User: A helical tryptophan, flanked by arginines and a phenylalanine, marks this site on a reverse transcriptase RNase H-like domain-containing protein. How does the nanobody meet it?

Target: MSSPVLIAPDFEKQFKLAVDASDNGIGAVLLQADEHGVDHPVCYYSKKFDKHQKNYSTIEKETLALILGLQHFDVYLGTTSFPITVYTDHNPLTFLSKMKNKNQRLMRWSLFLQSYNVDIKHIKGEDNVVPDSLSRI

Starting nanobody: QLQLQESGPGLVKPSETLSLTCTVSGGSISSDPFAWGWIRQPPGKGLEWIGHILYDVGPYYEPSLENRVTISVDTSKNQFSLKLSSVTAADTAVYYCARAIGGRKVDHRGQGTLVTVSS

Predicted starting complex, target first:
Amino acid sequence: MSSPVLIAPDFEKQFKLAVDASDNGIGAVLLQADEHGVDHPVCYYSKKFDKHQKNYSTIEKETLALILGLQHFDVYLGTTSFPITVYTDHNPLTFLSKMKNKNQRLMRWSLFLQSYNVDIKHIKGEDNVVPDSLSRI
Amino acid sequence: QLQLQESGPGLVKPSETLSLTCTVSGGSISSDPFAWGWIRQPPGKGLEWIGHILYDVGPYYEPSLENRVTISVDTSKNQFSLKLSSVTAADTAVYYCARAIGGRKVDHRGQGTLVTVSS
Repeated sequence: MSSPVLIAPDFEKQFKLAVDASDNGIGAVLLQADEHGVDHPVCYYSKKFDKHQKNYSTIEKETLALILGLQHFDVYLGTTSFPITVYTDHNPLTFLSKMKNKNQRLMRWSLFLQSYNVDIKHIKGEDNVVPDSLSRI
Repeated sequence: QLQLQESGPGLVKPSETLSLTCTVSGGSISSDPFAWGWIRQPPGKGLEWIGHILYDVGPYYEPSLENRVTISVDTSKNQFSLKLSSVTAADTAVYYCARAIGGRKVDHRGQGTLVTVSS
């Protein structure tokens, strides 16, 4: 599958981040909207899980995708005053209170994520095609 | 109260590996929700970010250094380390270990240790 044409980043506008995980890795794409509100990719990222991460639960893998995406794109995201819109199947901040005493990894990661100004929006997996494809490479 | 202390050799020969350890007290690398990292200041220059590690996520490195840098954790000693291979005189700097919020926003650092690369 060919990639769409990348756009140059505009640091005066909001960035968006789409992430997804598979059993074997994560995919992420950094996006910005054009003047018509249509999102275009700025940059792609994928990473395979290591041996231990492959055995993490589904929610751990989804949370890891978000962390890895935010860290990778920090050069873009660390300079903005805008909230970062994040598209994902799961919101790890919703799980924080449910998992606090039972899953120390998710608690630690969710607290780390609170240091970012993110606005997480749910997207159906069928609509999250590019990050899903990248997570399988 | 959180304390970060660098240790390691102050002199390294060119082409060899620079190796430093940071001992953390008053905090926990494996439990606390922070990144743990290394920064350096070459003589007469500003601070340079080298990389960091978030427990169970793994390391993330400055792209220009990625092929030479390894950051790892020893949870039993509550320590994290830096290895920088194939050093040259350009790697002479004061090296600081650090705790960071959001990856690169350092909120605590050690006193620093000078590492000189010289034959």

Expert: All structures and outcomes here are computed, not measured. Numbering is sequential along each chain, without an antibody scheme.

The binder's CDR2 sets D56 and V57 against that tryptophan, W109, and L54 against target F112. CDR1 lies over target R108 and L111, while CDR3 reaches target D74, S115 and Y116. This design is the current lead, and each swap changes whichever binder holds that place.

User: What about S30T with S31N in CDR1? The S30 backbone hydrogen-bonds to target R108, which S31 only grazes.

Expert: The calculation is indifferent. Both contacts persist, plausibly because neither depends much on the side chain, though binder D56 loses its backbone bond to target Q53.

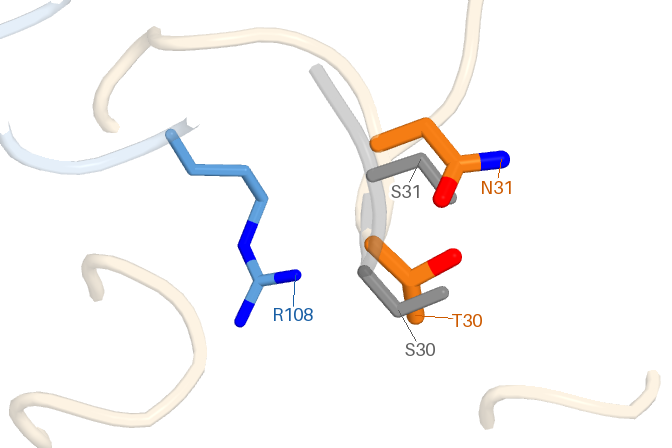
S30T and S31N beside R108, with old side chains gray, new ones orange and target residues blue. The close-ups each come from a single predicted structure, whose polar contacts are dashed; a bond that most other predictions lack is treated as absent in the text.

User: And D32T with G102N? D32 in CDR1 brushes target R108, and G102 in CDR3 makes a backbone hydrogen bond to target Y116.

Expert: This design is strongly disfavored. No reliable pose emerges, so contacts cannot show whether one swap or the combination is responsible.

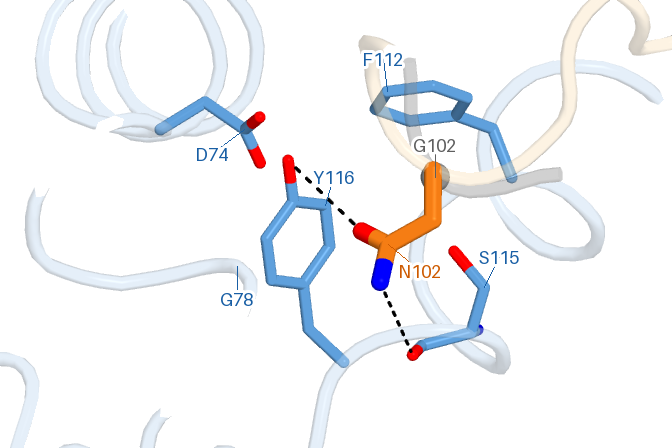
G102N near target F112, S115 and Y116.

User: How about P33F with Y60T? P33 in CDR1 rests on target R108 and L111. Y60 in CDR2 lies against target Q71 and H72, hydrogen-bonding to the latter's backbone.

Expert: The calculation strongly disfavors the pair and cannot place the binder with confidence. Phenylalanine may crowd the target helix, but its effect cannot be separated from threonine's.

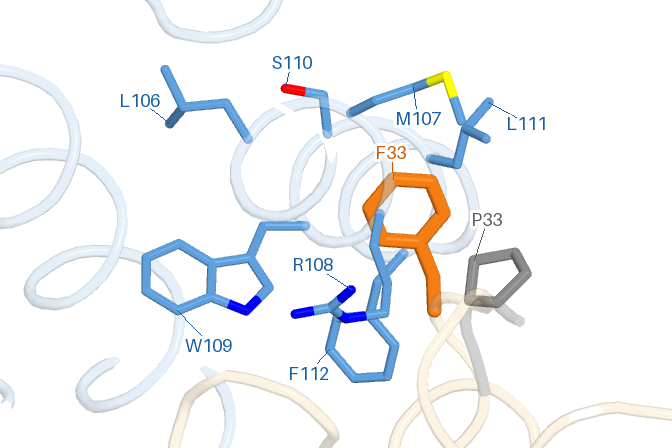
P33F laid onto the earlier pose, near target R108, L111 and F112.

User: What does D56F do? This CDR2 aspartate forms salt bridges with target R105 and R108, presses against R105 and W109, and bonds through its backbone to Q53 and Y56.

Expert: It is heavily disfavored, with no dependable pose. A negative charge suits the neighboring arginines, and a bulky neutral ring probably cannot replace it.

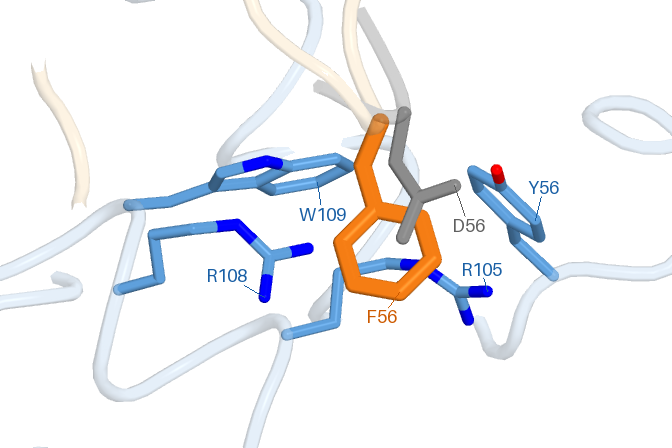
D56F overlaid on the earlier pose, among target Y56, R105, R108 and W109.

User: And A35Y, where the CDR1 alanine just reaches target F112?

Expert: The calculation strongly disfavors it, and the binder's placement becomes uncertain. Tyrosine may be hard to accommodate with the surrounding loops as they stand.

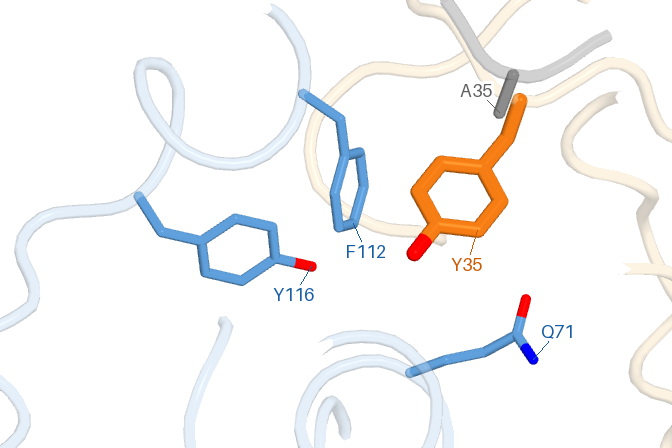
A35Y near target Q71, F112 and Y116.

User: What about S30Q, at the serine whose backbone bonds to target R108?

Expert: It is neither favored nor disfavored. Glutamine keeps the bond, as expected for a main-chain interaction.

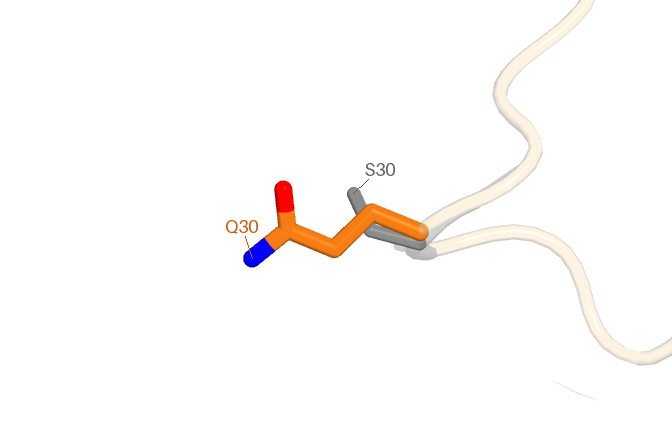
S30Q, with no target residue close enough to draw.

User: Suppose D56L comes with R104N? D56 pairs with target R105 and R108, and R104 in CDR3 with target D74.

Expert: That design is strongly disfavored and has no trustworthy pose. Both swaps remove charges that formed salt bridges, a likely cost, though their shares are unknown.

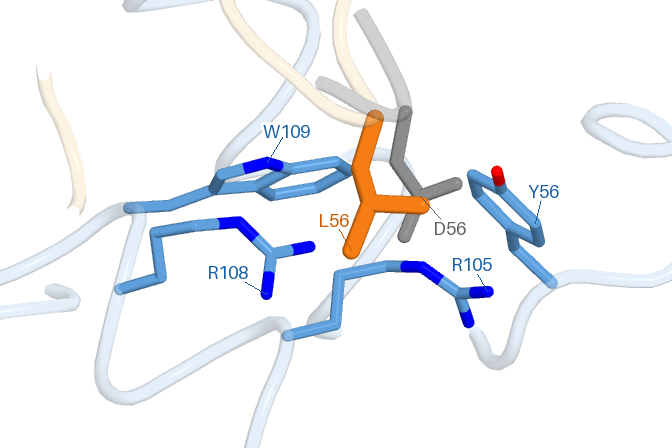
D56L laid onto the earlier pose, beside target R105, R108 and W109.

User: How does Y60N fare, replacing the ring that lies against target Q71 and H72?

Expert: It is favored by the calculation and becomes the current lead. N60 nestles against Q71 and hydrogen-bonds to its backbone. Binder L54 also gains packing with target I67, and binder R104 with target D74. A compact polar amide may let the loop settle more comfortably.

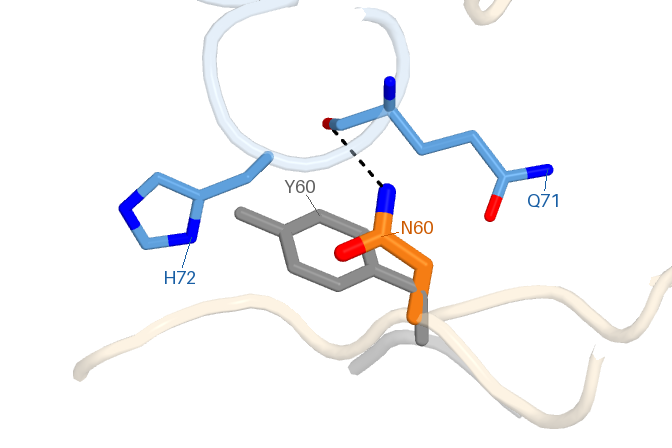
Y60N beside target Q71 and H72.

User: What about P33A, at the proline resting on target R108 and L111?

Expert: The calculation disfavors it by a wide margin. Alanine still touches both, but binder L54 leaves target I67, and binder Y55 and G103 lose backbone bonds to target W109 and Y116, respectively. Proline's rigid ring may hold a shape that the other loops depend on.

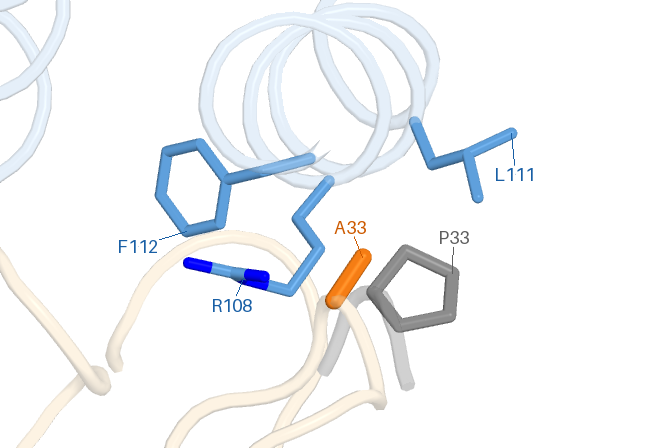
P33A against target R108, L111 and F112.

User: And S30V with G58R? S30 has its backbone bond to target R108, while G58 in CDR2 makes no lasting contact.

Expert: The pair is strongly disfavored, leaving no convincing pose. Since position 30 accepts other side chains, suspicion falls on arginine replacing a small, flexible glycine, but that swap is not isolated.

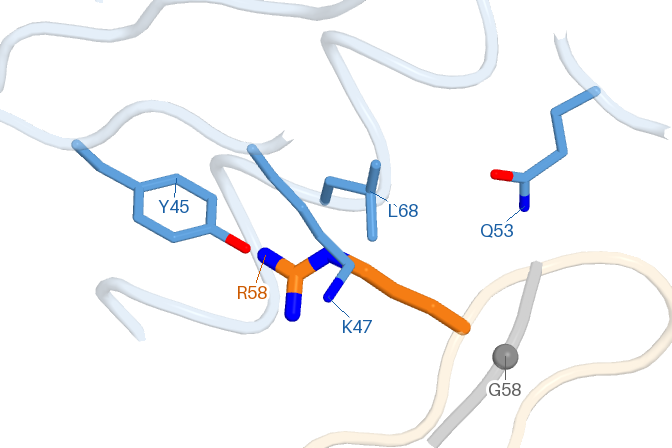
G58R overlaid on the earlier pose, near target Y45, K47, Q53 and L68.

User: What if G103R and R104G shift the CDR3 arginine? The G103 backbone bonds to target Y116, and R104 lies against target D74 in a salt bridge.

Expert: The calculation disfavors this design. R103 touches target D74, L77 and Y116 and bonds to the L77 backbone, but G104 has no stable contact and binder L54 loses target I67. The new contacts apparently do not repay the lost ones, including the salt bridge.

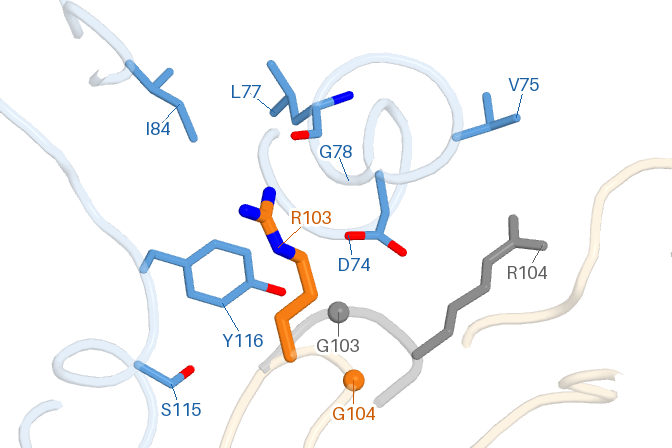
G103R and R104G near target D74, L77 and Y116.

User: How about A100F with G102N in CDR3? A100 has no regular target contact, and the G102 backbone now bonds to target S115.

Expert: Together they are favored, and both join Y60N in the current lead. N102 hydrogen-bonds to the side chain and backbone of target S115 and fits against S115 and Y116, while F100 finds no steady partner. Binder Y55 trades its bond to target W109 for packing with R108, and binder L54 and R104 lose packing with target I67 and D74.

Asparagine's bonds are a plausible reason. Yet G102N also appears in the disfavored design with D32T, so context seems to matter, and neither swap earns sole credit.

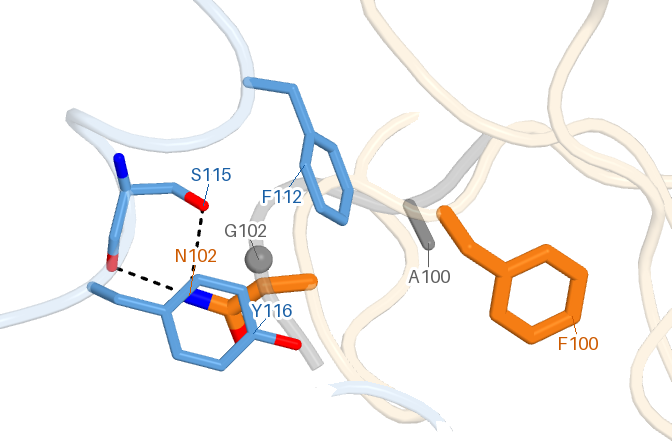
G102N and A100F, with target F112, S115 and Y116.

User: What does S31T do, where serine skims target R108?

Expert: The calculation has no real preference, so the current lead stands. Threonine's contact is just as marginal, suggesting that this position contributes little.

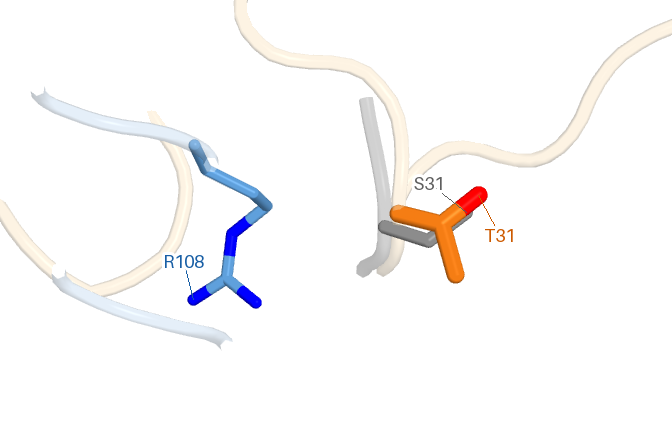
S31T beside target R108.

User: And R104Y? In the current lead, that arginine only brushes target D74.

Expert: It is strongly disfavored, with no reliable pose. So faint a contact does not explain this, though longer-range attraction to D74 may matter.

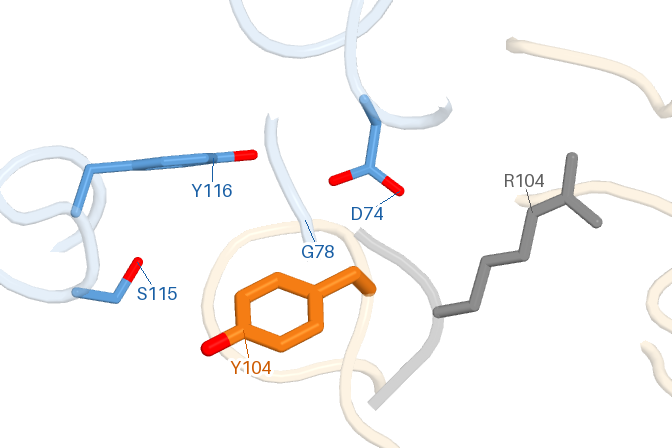
R104Y laid onto the earlier pose, near target D74, S115 and Y116.

User: What about A35L? The alanine now has no consistent target contact.

Expert: The calculation favors it, and it carries forward into the current lead. L35 reaches target F112, as binder P33 and N102 now do too, although N102 loses its packing with target S115. Leucine probably fills a hydrophobic gap beside the ring.

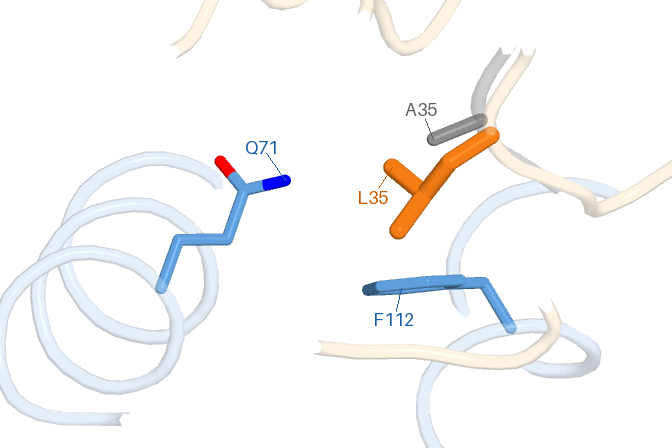
A35L beside target Q71 and F112.

User: Suppose L35Y comes with N102P? Both old residues touch target F112, and N102 also contacts target Y116 and hydrogen-bonds to S115.

Expert: The design comes out about level, leaving the current lead in place. Y35 meets target Q71 and F112 and bonds to Y116, while P102 rests on S115 and Y116 without asparagine's bonds. New backbone bonds link binder G58 to target Q71, and binder G103 and R104 to target D74. Binder P33 loses target R108, and binder D56 its bond to target Y56.

Gains and losses may cancel. Since tyrosine at 35 is strongly disfavored in the starting design, its fit seems to depend on its surroundings.

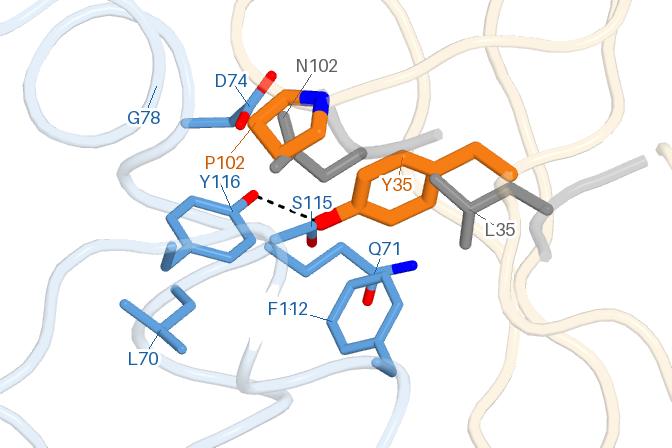
L35Y and N102P among target Q71, D74, F112, S115 and Y116.

User: And N102L alone, replacing the amide that bonds to target S115 and touches F112 and Y116?

Expert: It is heavily disfavored by the calculation. Leucine lies against S115 and Y116, and binder R104 regains its salt bridge to target D74, but the S115 bonds and F112 contact disappear. Those losses probably go uncompensated here, unlike in the design with Y35 and P102.

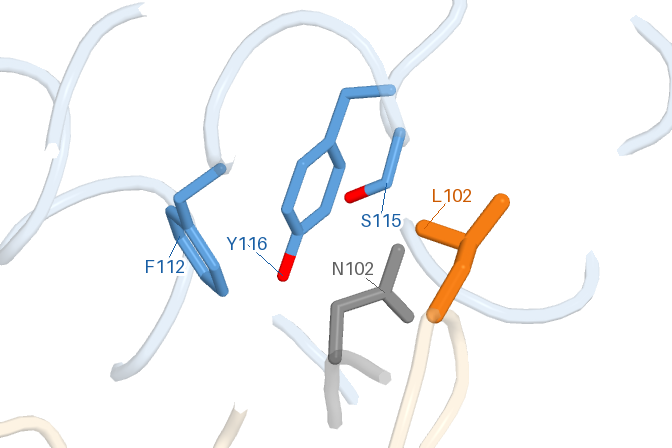
N102L near target F112, S115 and Y116.

User: What about S30D, where the backbone bonds to target R108?

Expert: It is neither favored nor disfavored, and serine stays. The backbone bond persists with no new salt bridge, suggesting that the side chain points away from the arginine.

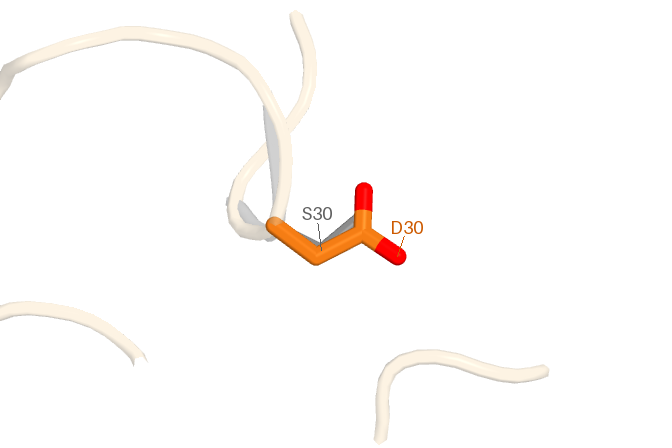
S30D, with no target residue near enough to show.

User: Which design is best overall?

Expert: The one carrying A35L, Y60N, A100F and G102N. The calculation strongly favors it over the start, and its interface is predicted with confidence.

Final nanobody: QLQLQESGPGLVKPSETLSLTCTVSGGSISSDPFLWGWIRQPPGKGLEWIGHILYDVGPNYEPSLENRVTISVDTSKNQFSLKLSSVTAADTAVYYCARFINGRKVDHRGQGTLVTVSS

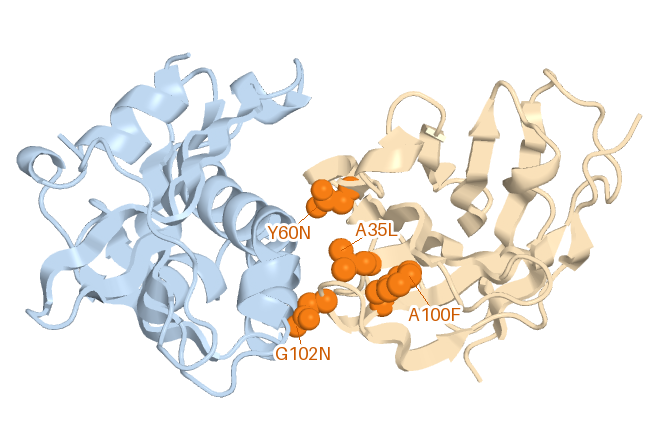
The final complex, with the target pale blue, the binder pale orange and side chains that differ from the start as orange spheres.

User: What does this target want from a binder?

Expert: The predictions favor a hydrophobic center with polar partners around it. Binder P33, L35 and L54 gather around target F112, while binder V57 covers target L64, I67, L68 and W109. Around them, the preference is for aspartate at binder 56 facing target R105 and R108, and asparagines at binder 60 and 102 bonding to target Q71 and S115. F100 accompanies N102, but its own contribution is unknown.

Binder positions 30 and 31 tolerate several polar side chains without gain. The predictions argue against replacing the binder's P33, D56 or R104, or putting leucine at 102. They also suggest caution with arginine at 58, and with tyrosine at 35 unless the surrounding loops accommodate it.